A nanobody against a DUF5753 domain-containing protein

One helix of this Streptosporangiaceae protein presents a glutamate that takes hydrogen bonds from three serines in the starting nanobody's CDR2. CDR1 and CDR3 reach across the neighboring, mostly helical surface. All structures and binding effects here are computed and would need confirming by experiment.

The target: MAVLHPRRVAWEGARIFVVAAKSDAYPWLSENVGHYLGIMYQLQLSETRLRLQAETGAAAAETAYEEVGAWRARLDDLLDTHPGTASILTQLITETTARLP

The starting nanobody: QVQLVESGGGLVQAGGSLRLSCAASGRTISKYAMGWFRQAPGKEREIVGAISSSGAATYYADSVRGRVTISRDYAQNTVYLQMNSLKPEDTAVYYCAANVLTPGSSSYPRSPLDYWGQGTQVTVSS

Computed backbone of the complex, before any changes:
């Protein structure tokens, strides 16, 4: 069984969080991020959603790229300090992906 | 990596105000959500409130809602907690933290948290 490297978990987590932030999967993801990671991460995800909703077209795409970079940094830091969260993040990625079109 | 130092605590009369500061060094905190926490003697640490990286979103615990405000100064790499209408129940050591896990009310195994300050004492006399 291939074990995802922490940096790959951070990359996939960042991409999925940003994609899901503006999708019908957001309520589920927000609740589970709050439950497993806490309010500070949940609050940050709500900010991502607000930024993405405020824009359309090319501006929204640029904002999405910026948000992926920011989330990658946050998740890298989380995995550096709390390596055990890799399994939680992997589960969140899997369940969120299943809820996207 | 990130070092956080709280200041601004002290003794204040009930009904008074204090502003706590959390200065960061070693790294800019502009990409992190920041939180304020407190721990009274014999009690578990509890969140007071949090602010998103851009400052657009905030959270405040019910026990302090309407009496506290969190703000950020990006140029000084600092986060503030303005506390008004202080009550004896607000007596605690106050901590700031960057990007920390704060799982829900369920008990979780947790690693030691990085990016915590050492705390500042607030004492509110009746």
């Amino acid at each position: 069984m291939a074990v995802l490297h922490p940096r790959r978990v951070a990359w996939e987590g960042a991409r999925i969080f940003v994609v899901a932030a503006k999708s019908d999967a957001y309520p589920w993801l927000s609740e589970n991020v709050g439950h497993y990671l806490g309010i500070m991460y949940q609050l940050q995800l709500s900010e991502t959603r607000l930024r993405l909703q405020a824009e359309t077209g090319a501006a929204a795409a640029e904002t999405a790229y910026e948000e992926v970079g920011a989330w990658r940094a946050r998740l890298d830091d989380l995995l550096d300090t709390h390596p055990g969260t890799a399994s939680i993040l992997t589960q969140l990625i899997t369940e969120t992906t299943a809820r996207l079109p | 990596q990130v070092q956080l130092v709280e200041s601004g605590g002290g003794l204040v009369q009930a009904g008074g105000s204090l502003r706590l500061s959390c200065a960061a060094s070693g790294r800019t905190i502009s990409k992190y959500a920041m939180g304020w926490f407190r721990q009274a003697p014999g009690k578990e640490r509890e969140i007071v409130g949090a602010i998103s990286s851009s400052g657009a979103a905030t959270y405040y615990a019910d026990s302090v809602r309407g009496r506290v405000t969190i703000s950020r100064d990006y140029a000084q790499n600092t986060v503030y907690l303005q506390m008004n209408s202080l009550k004896p129940e607000d007596t605690a050591v106050y901590y700031c933290a960057a990007n920390v896990l704060t799982p829900g009310s369920s008990s979780y195994p947790r690693s030691p948290l990085d990016y915590w300050g050492q705390g500042t004492q607030v004492t509110v006399s009746s």

Numbering runs sequentially along each chain, with no antibody scheme, making that glutamate E47. Every change is in the binder, and each variant is compared with the working design, the best so far.

Binder L101 rests against target L37, L78 and H82, while T102 hydrogen-bonds to the backbone of target L37 and I39. Does L101N/T102L leave binding unchanged? No, predicted binding goes down. N101 hydrogen-bonds to target Y41 and L102 meets H82, but T102's bonds vanish, as does binder R27's salt bridge to target D77. Burying a polar amide or losing those bonds could be responsible.

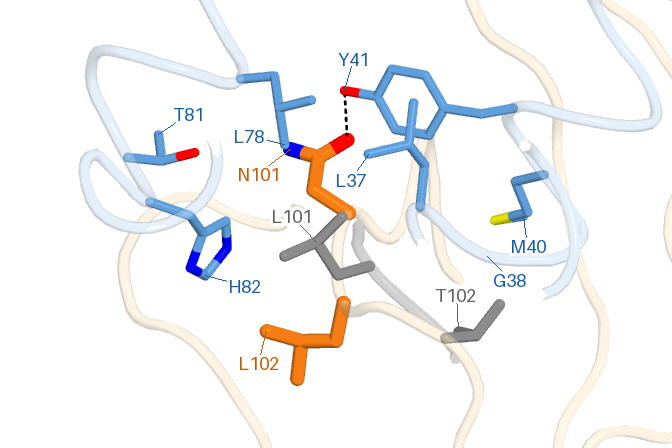
L101N/T102L near target L37, Y41, L78 and H82, with old side chains gray, new ones orange and target residues blue. Here and below, any dashes link polar atoms that lie close in one sampled model; only those that persist from model to model count as bonds in the text.

Binder P103 only grazes target G34 through G38. Does P103A damage the interface? No, predicted binding holds. Alanine settles against target Y36 and L37, so the proline ring seems dispensable. We keep the starting design.

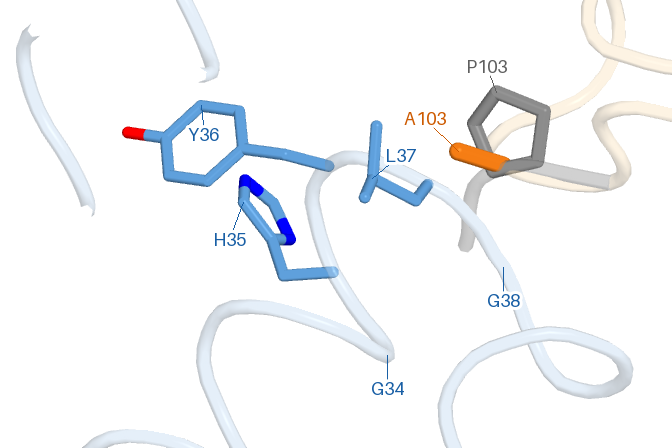
P103A beside target G34 through G38.

Back to L101, nestled among target L37, L78 and H82: would the binder do better or worse after L101P? Neither, the prediction is similar. Proline keeps L78 and H82 and trades L37 for Y41, plausibly remaining nonpolar enough for this patch.

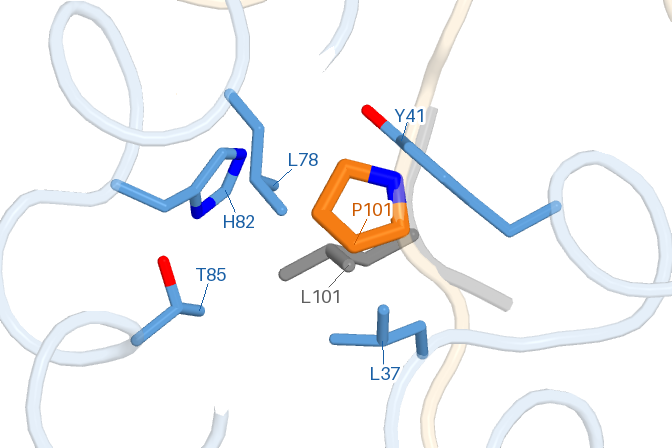
L101P among target L37, Y41, L78 and H82.

In CDR2, A57 touches target L43. Does A57V improve, impair or maintain binding? It likely improves it, by the computed estimate. Valine reaches both target L43 and E47, its two extra carbons probably covering more of the helix. A57V enters the working design.

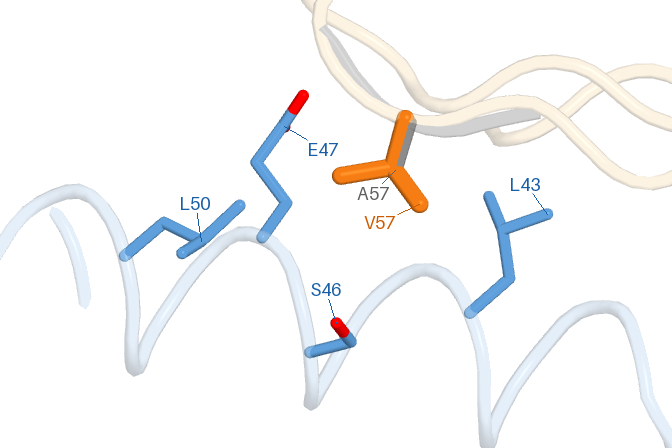
A57V beside target L43, S46, E47 and L50.

A33 in CDR1 lies against target M40, and V57 against target L43 and E47. Does the A33L/V57W variant enhance binding? No, it sharply reduces predicted binding. No reliable bound arrangement emerges, so there are no new contacts to read. Either larger side chain might crowd the interface.

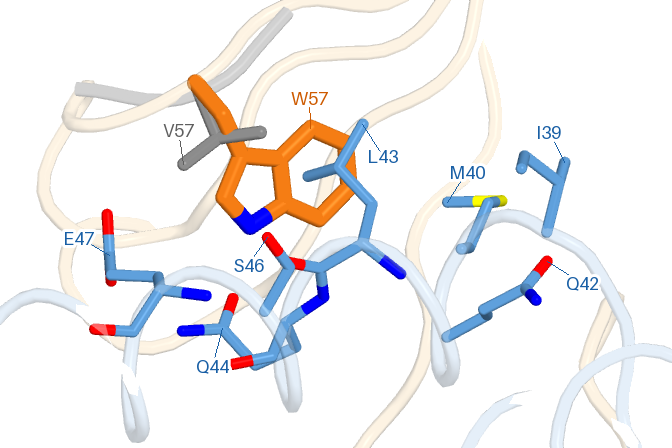
V57W near target L43, S46 and E47, with the variant laid onto the earlier design's pose.

Binder S52 touches target L43 and E47 and hydrogen-bonds to the latter. After S52N, does the binder attach better than before? No, it is predicted to attach far less well. Asparagine still bonds to E47, but binder S53 loses a bond to it, and CDR1 loses some contact with target A73 and D77. The extra bulk may unsettle the surrounding fit.

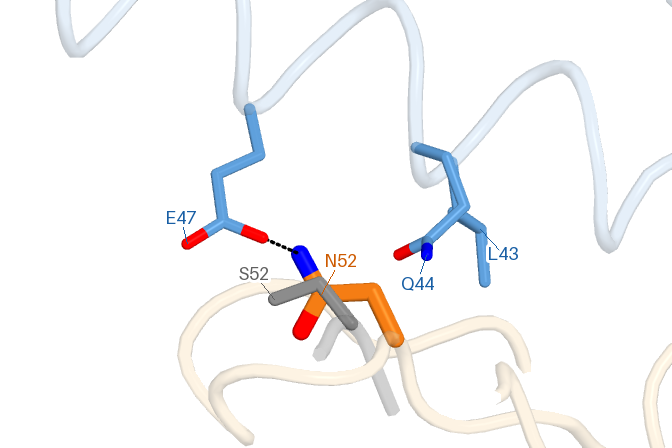
S52N beside target L43, Q44 and E47.

Binder S54 bonds to target E47 through both backbone and hydroxyl. Does S54A leave binding unchanged? No, predicted binding goes up. The backbone bond survives, and binder G55 and A56 add their own. Removing the hydroxyl apparently lets the loop cradle the carboxylate with backbone amides. We carry S54A forward.

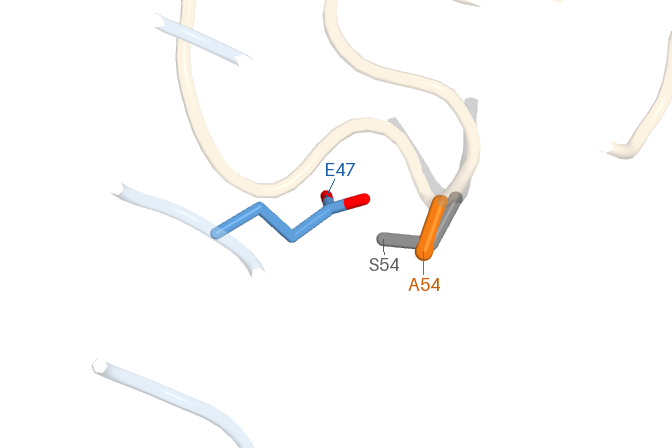
S54A beside target E47.

Binder G55 now offers its backbone to target E47. Can you tell whether G55K damages the interface? It does not; predicted binding holds. Lysine makes the same backbone bond and forms no salt bridge, which may be why its charge adds nothing. Glycine stays.

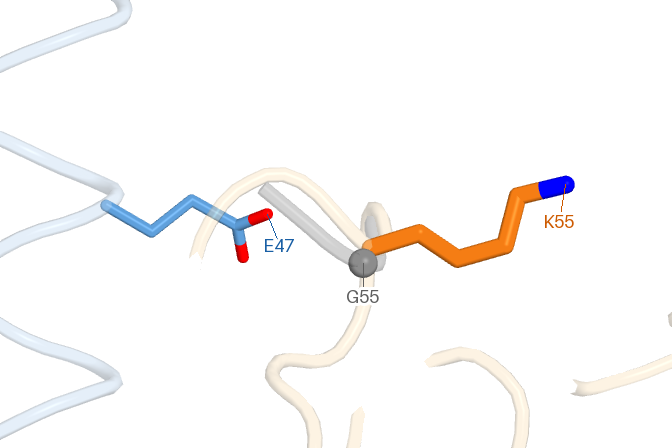
G55K beside target E47.

In CDR3, D114 hydrogen-bonds to target H82. Would binding be better or worse after D114N? Neither, it is expected to be similar. Asparagine gives up that bond and merely brushes target T81, suggesting the bond is worth little.

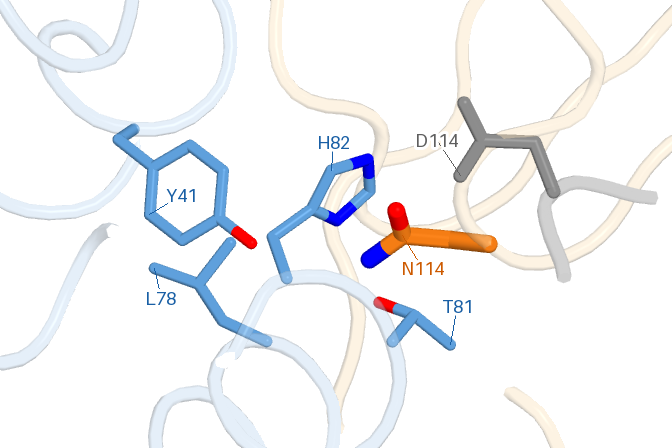
D114N near target T81 and H82.

With L101 against target L37, L78 and H82, and D114 bonded to H82, does L101I/D114Q improve, impair or maintain binding? The prediction is that it maintains it. Isoleucine keeps all three neighbors and glutamine bonds to and leans on H82, though binder N99 loses some contact with target Y41. Both replacements seem to do their predecessors' jobs, and neither is kept.

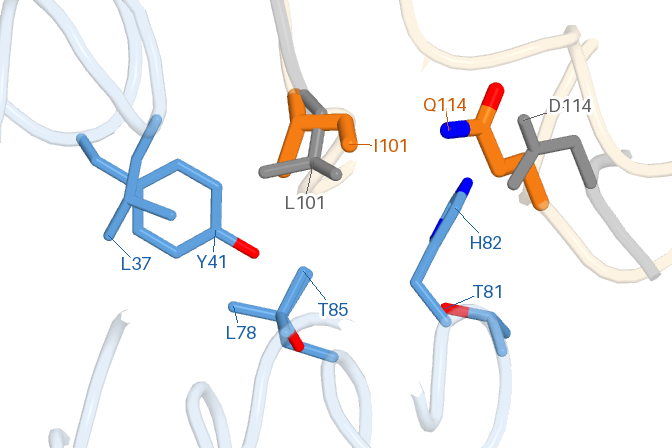
L101I/D114Q among target L37, Y41, L78 and H82.

Binder S52 bonds to target E47, and L113 in CDR3 touches target T81. Does the S52L/L113N variant enhance binding? No, predicted binding falls steeply. The nanobody docks differently, with L52 against target A73 and D77 and N113 lacking a steady partner. Leucine's bulk and missing hydroxyl are plausible causes, though the pair does not isolate them.

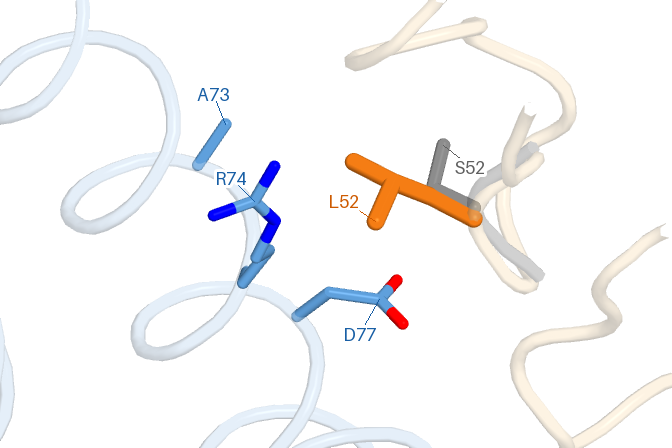
S52L near target A73, R74 and D77, with the old binder laid onto the new pose.

Consider again S52, tucked against target E47 and bonded to it. After S52R, does the binder attach better? No, it is predicted to attach much less well, and no trustworthy complex is found. Arginine could in principle pair with glutamate, but all three replacements here are larger than serine, which suggests a shortage of room.

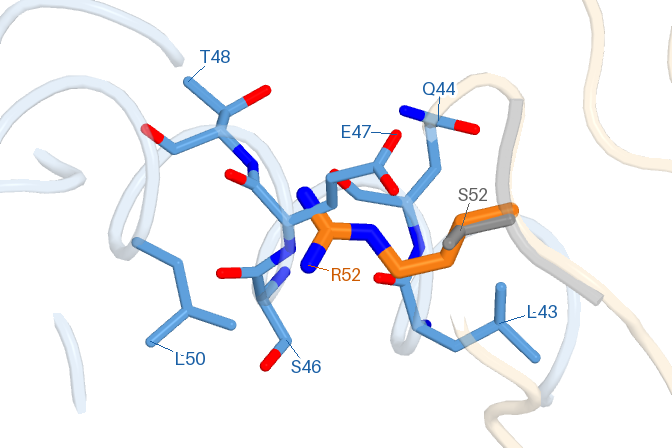
S52R near target L43, Q44 and E47, with the variant laid onto the earlier design's pose.

In CDR3, Y108 has no steady partner, while L113 lies against target T81. Does Y108I/L113S leave binding unchanged? No, predicted binding goes up. I108 finds target T85, and S113 only skims T81. The new nonpolar contact may help, or the loop may sit more comfortably; we cannot divide the credit. Both changes join the working design.

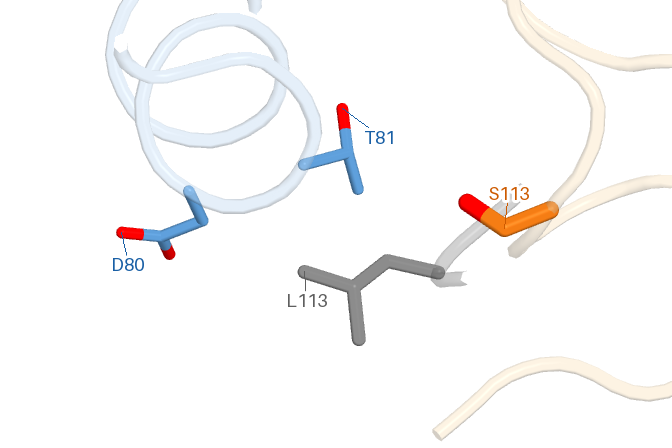
L113S beside target D80 and T81.

Y59 in CDR2 leans on target I39. Does Y59W damage the interface? No, predicted binding holds. Tryptophan meets the same isoleucine, so the larger ring apparently finds nothing more to cover. Tyrosine stays.

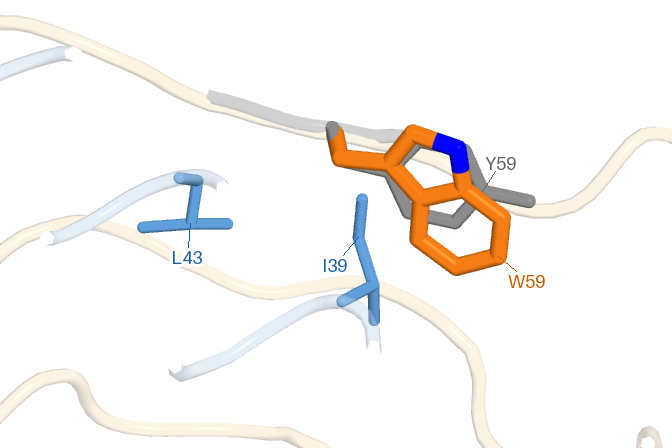
Y59W beside target I39 and L43.

R110 in CDR3 makes only glancing contact with target H82. Would the binder fare better or worse after R110P? Neither, the estimate is similar. Proline has no steady partner, and although binder P103 gains contact with target Y36, position 110 looks peripheral.

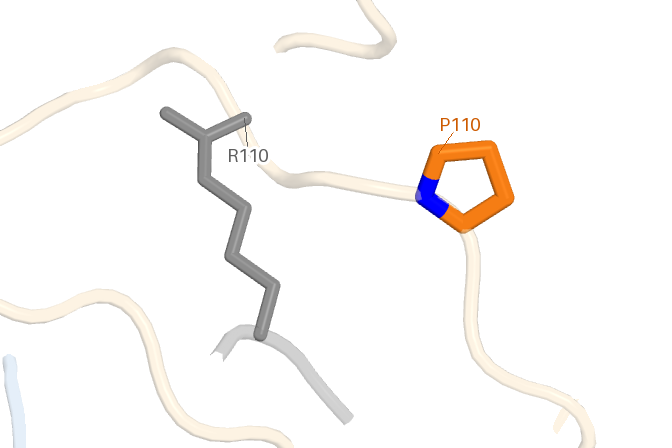
R110P, with the old binder laid onto the new pose and no target residue close enough to draw.

Binder S105 hydrogen-bonds to target H35. Does S105L improve, impair or maintain binding? It likely maintains it, as modelled. Leucine exchanges that bond for contact with target I39, while binder L101 loses touch with target Y41. Gains and losses may cancel, and serine stays.

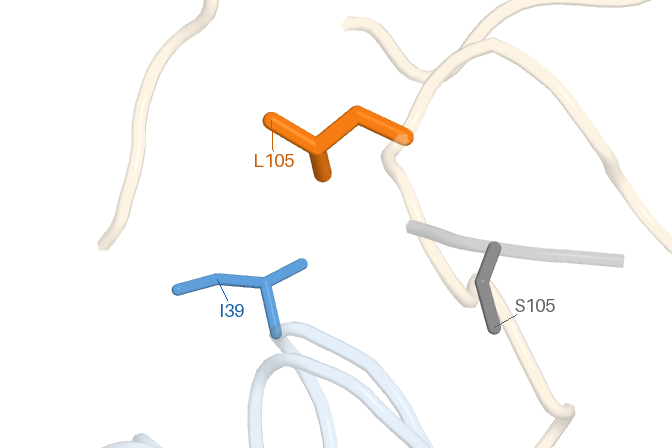
S105L beside target I39, with the old binder laid onto the new pose.

The best design overall carries S54A/A57V/Y108I/L113S. It is predicted to bind far better than the start, with a confidently modelled interface.

Its sequence: QVQLVESGGGLVQAGGSLRLSCAASGRTISKYAMGWFRQAPGKEREIVGAISSAGAVTYYADSVRGRVTISRDYAQNTVYLQMNSLKPEDTAVYYCAANVLTPGSSSIPRSPSDYWGQGTQVTVSS

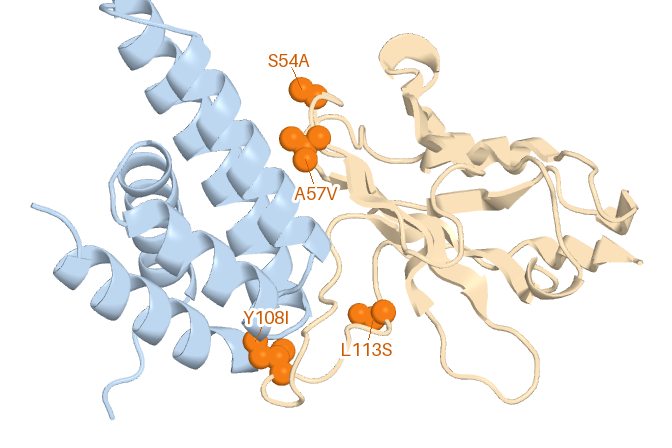
The whole final complex, target pale blue and binder pale orange, with side chains that differ from the start as orange spheres.

So what does this target want? The predictions favor a compact CDR2 around target E47: serine at 52, alanine at 54, backbone bonds from 53 through 56, and valine at 57 against target L43. Binder S53 also bonds to target Q44 and R74, Y32 to target D77, and N99 to target Y41, though these three positions are never varied.

They also favor a nonpolar side chain at binder 101 near target L78 and H82, threonine at 102 bonding to the target's backbone, and isoleucine at 108 together with serine at 113. An aromatic ring at 59 suits target I39, and binder 55, 103, 105, 110 and 114 tolerate the replacements tried. The predictions argue against enlarging binder 52, adding bulk at 33 and 57 together, and pairing a polar 101 with leucine at 102.